Client: What is the target, and where is its site?

Consultant: It is the protein with UniProt accession Q0ATU2. The site is mostly helical, with a short stretch of strand and nearby loops.

Client: The target sequence is: MLDKKARIRTSREYRNVFEKGKRLSGRFLIIYYVENALDNNRFGFITNKKIGMAVIRNRIKRQLRAIVREYQGQVKNKHDIVLVARAGIGKSSFEGMEKDYIAIMKKAGLFARNANKID

The starting antibody Fv, numbered sequentially along each chain, is: VH: EVQLVESGGGLVQPGGSLRLSCAASGFTVSDNYMNWVRQAPGKGLEWVSIIYRGGSTDYASWAKGRFTISRDNSKNTLYLQMNSLRAEDTAVYYCAREYGSWEYYFDYWGQGTLVTVSS VL: AYDMTQSPSTLSASVGDRVTITCQASQSIDSWLAWYQQKPGKAPKLLIHKASSLESGVPSRFKGSGSGTEFTLTISSLQPDDFATYYCQQYDSYSGEAYTFGGGTKVEIK

Modelled complex:
């Protein structure tokens, strides 16, 4: 579980990321990210109804939170990052989602240079 | 020396089944992302399936439900179980190791094993 | 459906010739492209990753270039060992297919 301060919580916070942030698409995920004025990162998670019923969307959110938690110590600080699940994510395994997250985060340059080996 | 050796190909009638093997040496199969890629005679390369380090699997949409990728870590061997075979499944099947942990290209390939599906 | 288009499909050349093979993506893939060599009856061999990074042990006469939608593999002086089929592969997952290969270019003796 991510700490309370590491979560994007309000509609205004989400809208700021979508309006001011950069966007990168992966196989199962889209990320939006922008620098914030805090000393920490914040993460948001979006699953829309195209993905499936609420039980399925909640499972995917839990899986994505677990992935983010595992790698959060390697993410450059001072960013708000929103993960948007693509419609096909329900067909992916957990490790497929994890691989996609790492690939996108590397392409965005959001991992710290001296982070533990991901590769 | 990294080596991958496929076996188990042959002639099979439509609707039949076949299990391919890929014996690995010079590295540990379960420490890597392992893939099957096929090539129909005179045609290009087509991805089939992946098995991740933790044992999760993903498939090309046309293979899901008919093909099963697996491994036996005690034998350092990758498998592809192919069921309900069709003429369009006629191809050379390669096992391939993915470079690094989070890249999507293949640094080592086996020699391949030919599967022919014909009546 | 992201397609990789290779050209030409077949190329005839002599030893010593400069050979250029082109791969085009239907949308930008930045530099996330690999090149493979395949000889008859043999497995593909990785030559280049990230458009231009030469793999260890691959002769320096092979050179990859390009970014975005257009990529080239150039062999500066063709050798007998270079008569083979060459494939590009995009690995930019934004397109929804991480393992999309080009149709191949066969380099034959003139």
């Amino acid at each position: 579980m991510l700490d309370k301060k590491a979560r994007i919580r309000t509609s205004r916070e989400y809208r700021n990321v979508f309006e001011k942030g950069k966007r990168l698409s992966g196989r199962f995920l889209i990320i939006y990210y922008v620098e914030n004025a805090l000393d920490n990162n914040r993460f948001g998670f979006i699953t829309n109804k195209k993905i499936g019923m609420a039980v399925i969307r909640n499972r995917i959110k839990r899986q994505l939170r677990a992935i983010v938690r595992e790698y959060q110590g390697q993410v450059k600080n001072k960013h708000d990052i929103v993960l948007v699940a693509r419609a096909g994510i329900g067909k992916s395994s957990f490790e497929g989602m994890e691989k996609d997250y790492i690939a996108i985060m590397k392409k965005a340059g959001l991992f710290a240079r001296n982070a533990n080996k991901i590769d | 020396e990294v080596q991958l050796v496929e076996s188990g190909g042959g002639l099979v009638q439509p609707g039949g089944s076949l299990r391919l093997s890929c014996a690995a040496s010079g590295f540990t199969v379960s420490d890597n992302y392992m893939n099957w890629v096929r090539q129909a005679p005179g045609k290009g390369l087509e991805w089939v399936s992946i098995i991740y380090r933790g044992g999760s699997t993903d498939y090309a949409s046309w293979a899901k439900g008919r093909f099963t990728i697996s491994r036996d870590n005690s034998k350092n061997t990758l498998y592809l179980q192919m069921n309900s075979l069709r003429a369009e499944d006629t191809a050379v099947y390669y096992c391939a190791r993915e470079y690094g942990s989070w890249e999507y290209y293949f640094d080592y390939w086996g020699q391949g094993t030919l599967v022919t599906v014909s009546s | 459906a992201y397609d990789m288009t290779q050209s030409p499909s077949t190329l005839s050349a002599s030893v010593g010739d400069r050979v250029t093979i082109t791969c085009q993506a239907s949308q930008s893939i930045d530099s996330w492209l690999a090149w493979y060599q395949q000889k008859p009856g043999k497995a593909p061999k990785l030559l280049i990753h990230k458009a231009s990074s030469l793999e260890s042990g691959v002769p320096s006469r092979f050179k990859g270039s390009g970014s975005g939608t257009e990529f080239t593999l150039t062999i500066s002086s063709l050798q007998p060992d270079d008569f083979a089929t060459y494939y590009c592969q995009q690995y930019d997952s934004y397109s929804g297919e991480a393992y999309t290969f080009g149709g191949g270019t066969k380099v034959e003796i003139k």

Consultant: Every structure and outcome here is computed rather than measured, with effects judged by comparing predicted interfaces.

Client: What does the first step, heavy p.Glu103Trp + light p.Lys50Asp + light p.Tyr91Trp, do?

Consultant: Computed binding goes up sharply, making this the running best. The starting antibody has no reliable placement on the target. Now light Asp50 in CDR-L2 forms a salt bridge with target Lys107, which lysine would plausibly repel. Light Trp91 in CDR-L3 rests against target Gly26 and Arg27, while heavy Trp103 in CDR-H3 grazes target Ala103. Their contributions cannot be separated.

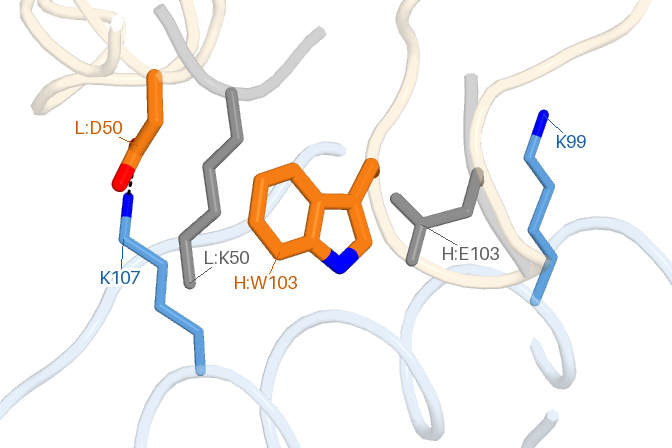
Heavy p.Glu103Trp + light p.Lys50Asp, with old side chains gray, new ones orange, and target Lys99 and Lys107 blue. Here and below, any dashes link polar atoms that lie close in one sampled model; some don't hold up in repeat predictions, and the text doesn't count them.

Client: And heavy p.Gly54Arg + heavy p.Tyr99Gly + heavy p.Trp102Thr + light p.Ser93Asp?

Consultant: The set is predicted to be tolerated, without displacing the running best. Heavy Arg54 in CDR-H2 keeps glycine's backbone hydrogen bond to target Glu95 and adds salt bridges to target Glu70 and Glu98. Light 93 trades packing against target Arg27 for a bridge to target Arg86. Heavy 99 and 102 lack lasting contacts before and after. Extra charge pairs need not bring a gain.

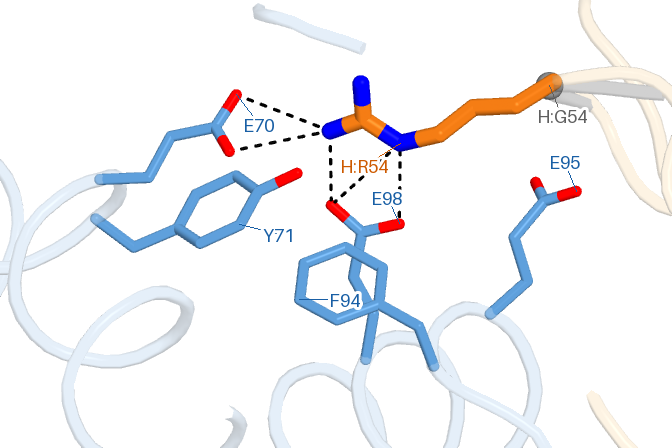
Heavy p.Gly54Arg with target Glu70, Glu95 and Glu98.

Client: What about heavy p.Gly54Arg + heavy p.Asp58Glu + heavy p.Ser101Glu + light p.Ser93Asp?

Consultant: This design is predicted to bind worse and is dropped. Heavy Arg54 pairs with target Glu95 and Glu98, and heavy Glu58 and light Asp93 with target Arg27. Heavy 101, which only brushed target Asp119, now bridges to target Lys117 but brings a negative charge near that aspartate. Repulsion may contribute, as may the loss of heavy Tyr104's packing against target Asp100 and light Asp92's backbone bond to target Arg27.

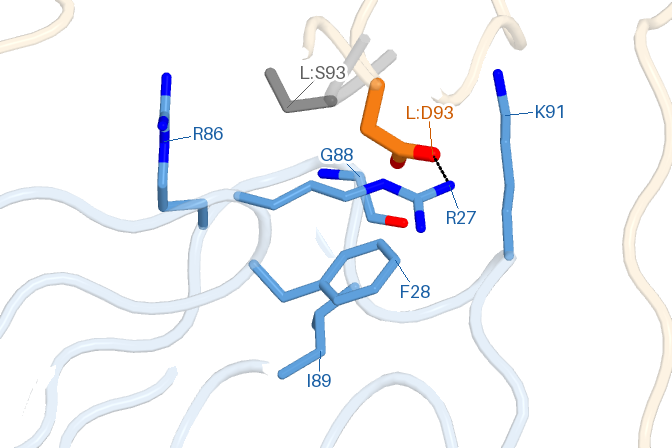
Light p.Ser93Asp with target Arg27, Phe28 and Gly88.

Client: How does heavy p.Gly54Arg + heavy p.Asp58Glu + heavy p.Ser101Pro + heavy p.Trp102Thr + light p.Ser93Glu fare?

Consultant: Computed binding holds level, so the running best stays. Light Glu93, longer than serine, reaches target Arg86 and hydrogen-bonds to the backbone of target Ala87 and Gly88. Heavy Arg54 and Glu58 bridge to target Glu98 and Arg27 respectively. Heavy Pro101 and Thr102 hold no contact, and heavy Tyr104 again loses its packing against target Asp100, perhaps offsetting the additions.

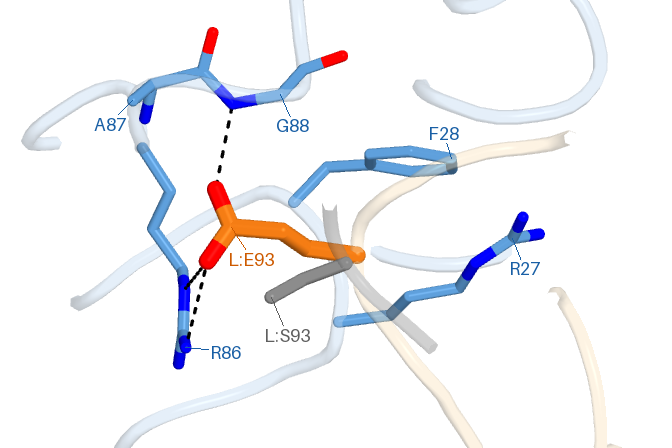
Light p.Ser93Glu with target Arg86, Ala87 and Gly88.

Client: And heavy p.Asp31Ser + heavy p.Gly54Arg + heavy p.Asp58Glu + heavy p.Gly100Ser?

Consultant: It is predicted to bind about equally and is not kept. Heavy Glu58 bridges to target Arg27 and hydrogen-bonds to target Ser93, which the shorter aspartate hardly reached. Heavy Arg54 again finds target glutamates, heavy Ser100 gains a backbone bond to target Lys99, and heavy 31 in CDR-H1 stays clear. However, light Asp92 and Ser93 lose contacts with target Arg27.

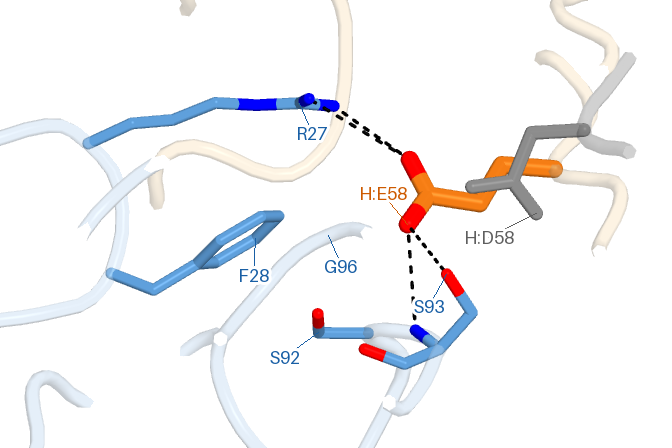
Heavy p.Asp58Glu with target Arg27 and Ser93.

Client: What about heavy p.Asp31Ser + heavy p.Gly54Arg + heavy p.Asp58Glu + heavy p.Ser61Asp + light p.Ser93Glu?

Consultant: This step is predicted to be advantageous, and all five substitutions enter the running best. Heavy Arg54 bridges to target Glu70 and Glu98, and heavy Glu58 to target Arg27. Light 93 shifts from target Arg27 to target Arg86 and the neighboring backbone, while heavy Tyr104 gains packing against target Ala103.

Matching charges probably help, yet those three charged residues appeared together earlier without a gain. Here heavy Tyr104 keeps its packing against target Asp100, which may matter. Heavy Ser31 and the framework residue heavy Asp61 make no persistent contact, so their roles are unclear.

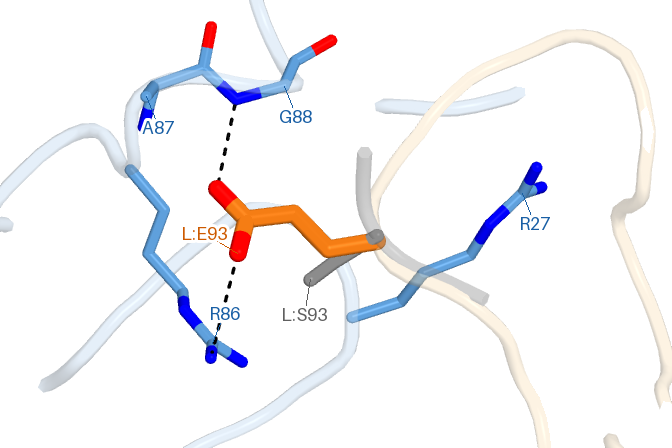
Light p.Ser93Glu with target Arg27, Arg86, Ala87 and Gly88.

Client: What does heavy p.Gly100Lys do alone?

Consultant: Computed binding hardly moves, and glycine stays. The backbone bond to target Lys106 survives, and the lysine leans on target Asp119. Meanwhile heavy Trp103 shifts from target Ile102 to Ala103, and heavy Arg54 loses its bridge to target Glu70.

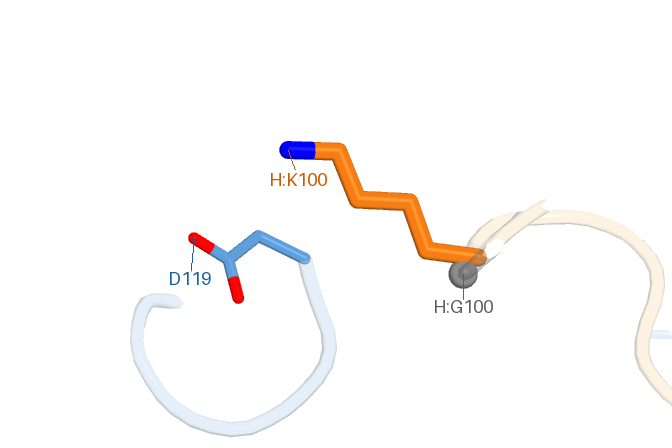
Heavy p.Gly100Lys with target Asp119.

Client: And heavy p.Tyr99Gly + heavy p.Trp102Glu?

Consultant: The pair is predicted to be tolerated but is not carried forward. Heavy 99 gives up a faint touch on target Asp119, and heavy 102 remains unengaged. Heavy Arg53 gains a bridge to that aspartate, while heavy Tyr104 loses its packing against target Ala103.

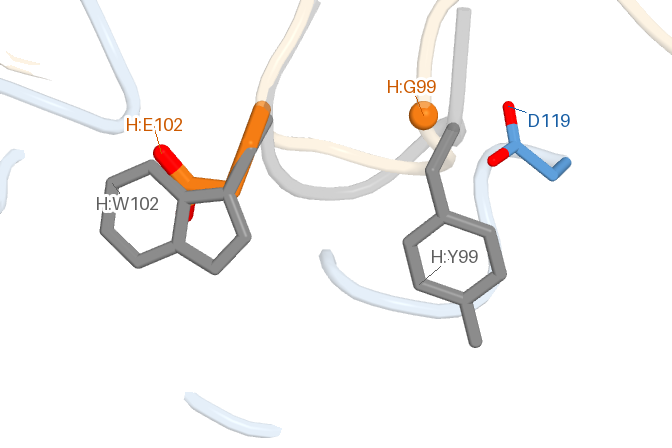
Heavy p.Tyr99Gly + heavy p.Trp102Glu with target Asp119.

Client: How about heavy p.Gly100Lys + heavy p.Trp102Glu?

Consultant: Predicted binding is much the same, leaving the running best in place. The backbone bond to target Lys106 passes from heavy 100 to heavy Ser101, and neither new residue finds a steady partner. Contacts with target Glu70, Ala103 and Ile104 lapse at no evident cost.

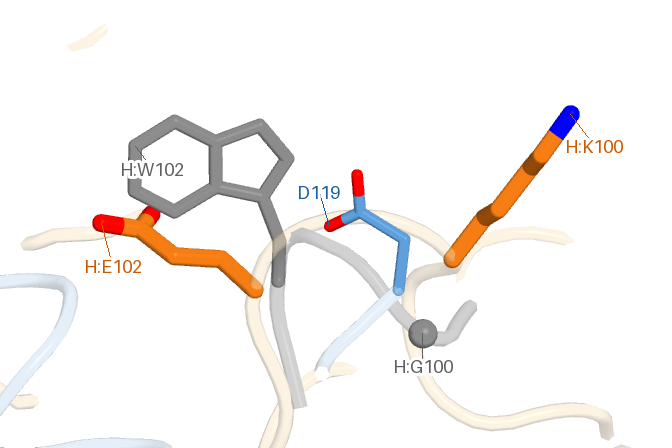
Heavy p.Gly100Lys + heavy p.Trp102Glu with target Asp119.

Client: And heavy p.Gly100Ser + heavy p.Trp102Asp?

Consultant: Computed binding stays flat, so neither is kept. Heavy 100 loses its bond to target Lys106, suggesting that the bond is dispensable, and heavy 102 still has no partner. The same contacts with target Glu70 and Ala103 disappear.

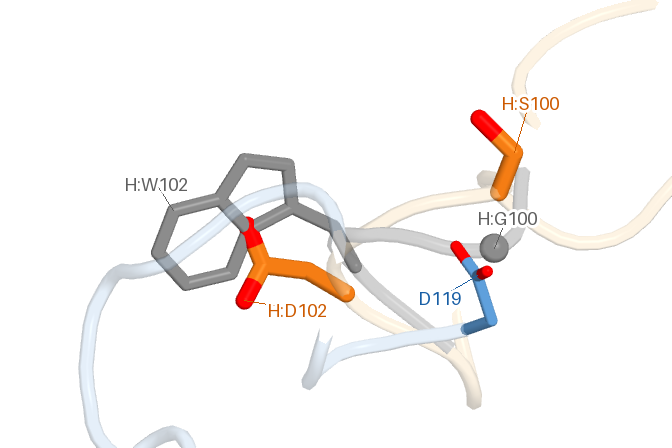
Heavy p.Gly100Ser + heavy p.Trp102Asp with target Asp119.

Client: What about heavy p.Tyr99Gly + heavy p.Trp102Thr?

Consultant: This design is predicted to bind slightly better and becomes the running best. Two bulky aromatics leave CDR-H3, costing only the tyrosine's glancing contact with target Asp119, and neither replacement engages the target. The contacts do not explain this small gain.

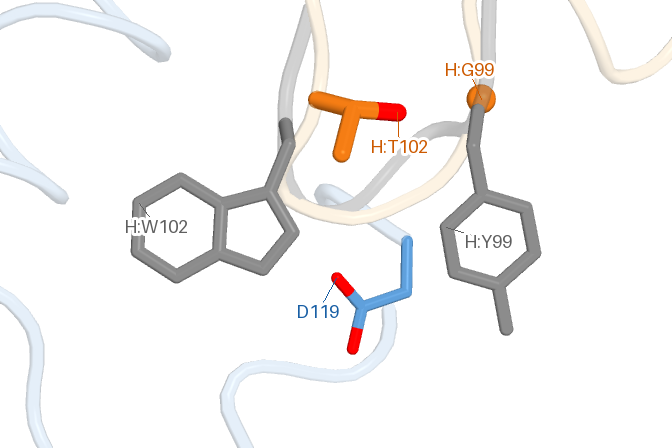
Heavy p.Tyr99Gly + heavy p.Trp102Thr with target Asp119.

Client: How does heavy p.Gly100Ser + heavy p.Thr102Asp fare?

Consultant: It is predicted to be neutral and is set aside. Heavy 100 loses a marginal touch on target Lys106, and heavy 102 has no lasting contact either way.

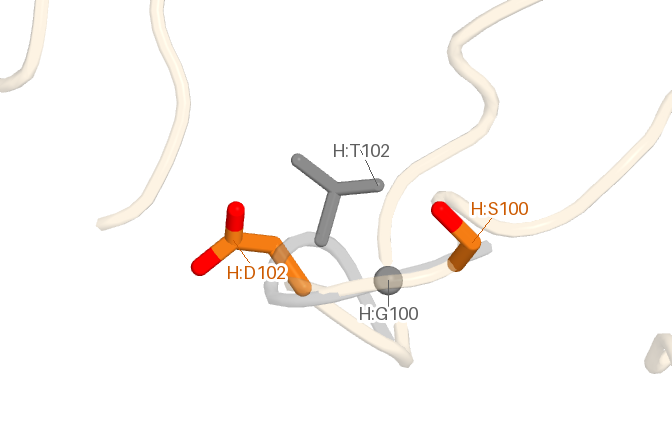
Heavy p.Gly100Ser + heavy p.Thr102Asp, with no target residue near enough to draw.

Client: And heavy p.Gly100Ser + heavy p.Ser101Pro + light p.Glu97Thr?

Consultant: Computed binding is essentially unchanged, and the running best stands. Heavy 101, previously free, now sits against target Lys106 and bonds to it through the backbone. Heavy Thr102 meets target Lys107, heavy Ser100 skims target Asp119, and light 97 remains out of contact.

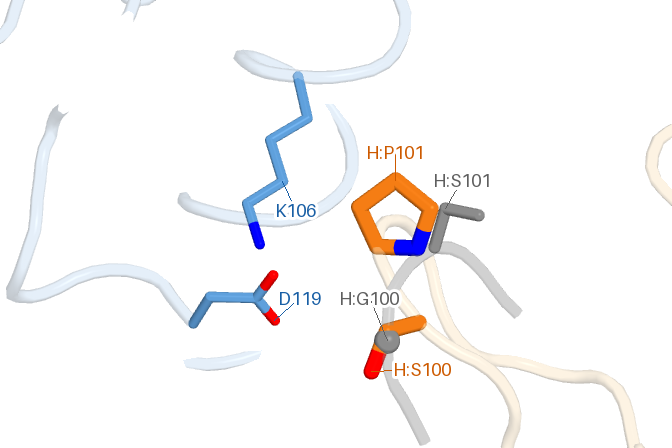
Heavy p.Gly100Ser + heavy p.Ser101Pro with target Lys106 and Asp119.

Client: What about heavy p.Gly100Lys + heavy p.Thr102Glu?

Consultant: These are predicted to be tolerated and are not adopted. The faint contact with target Lys106 moves from heavy 100 to heavy Glu102, without a salt bridge. Light Tyr94 gains packing against target Ala87, while heavy Tyr104 loses it against target Ala103.

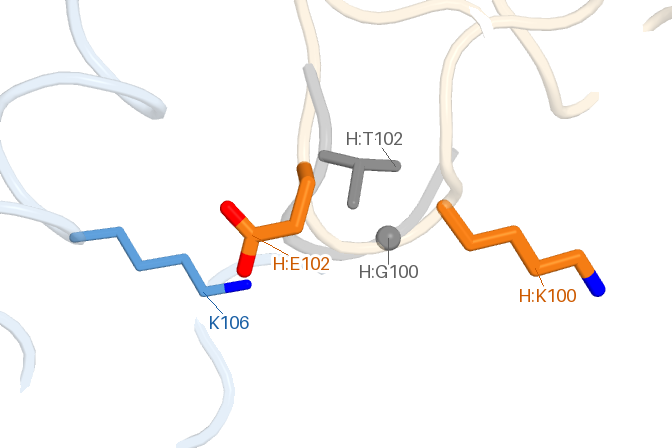
Heavy p.Gly100Lys + heavy p.Thr102Glu with target Lys106.

Client: Which design is best overall?

Consultant: The one combining the first, sixth and eleventh steps. It is predicted to bind far better than the start, with a confidently modelled interface. Its sequence is: VH: EVQLVESGGGLVQPGGSLRLSCAASGFTVSSNYMNWVRQAPGKGLEWVSIIYRRGSTEYADWAKGRFTISRDNSKNTLYLQMNSLRAEDTAVYYCAREGGSTWYYFDYWGQGTLVTVSS VL: AYDMTQSPSTLSASVGDRVTITCQASQSIDSWLAWYQQKPGKAPKLLIHDASSLESGVPSRFKGSGSGTEFTLTISSLQPDDFATYYCQQWDEYSGEAYTFGGGTKVEIK

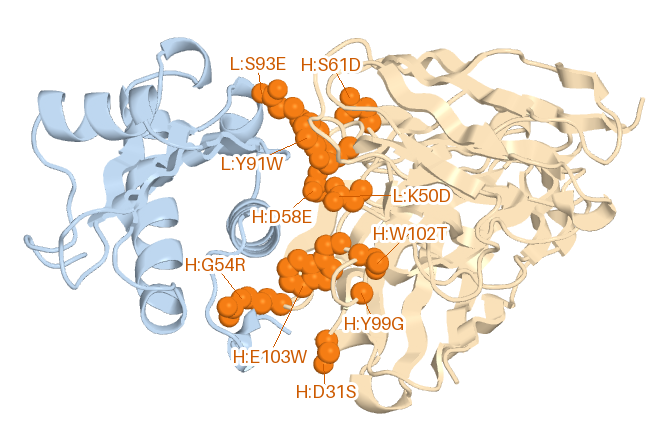
The whole final complex, with the target pale blue, the binder pale orange, and side chains that differ from the start as orange spheres.

Client: So what does this target want from a binder?

Consultant: The predictions favor aromatic packing combined with matched charges. Light Trp91 covers target Gly26, Arg27 and Arg86, and light Trp32 covers target Ala103, Ile104 and Lys107. Heavy Tyr33, Tyr52, Trp103 and Tyr104 surround target Lys99.

Acidic side chains suit the basic positions: light Asp50 for target Lys107, light Glu93 for target Arg86, heavy Glu58 for target Arg27, and heavy Glu98 for target Lys99. Conversely, heavy Arg54 pairs with target Glu98, while the backbone of heavy 54 to 56 holds target Glu95. The retained substitutions arrive in groups, so their individual worth is uncertain.

Heavy 99 to 102 needs no bulky side chains, and added contacts there bring no predicted gain. The predictions favor preserving the aromatic contacts and, more tentatively, avoiding a positive charge at light 50 or an acid at heavy 101 beside target Asp119.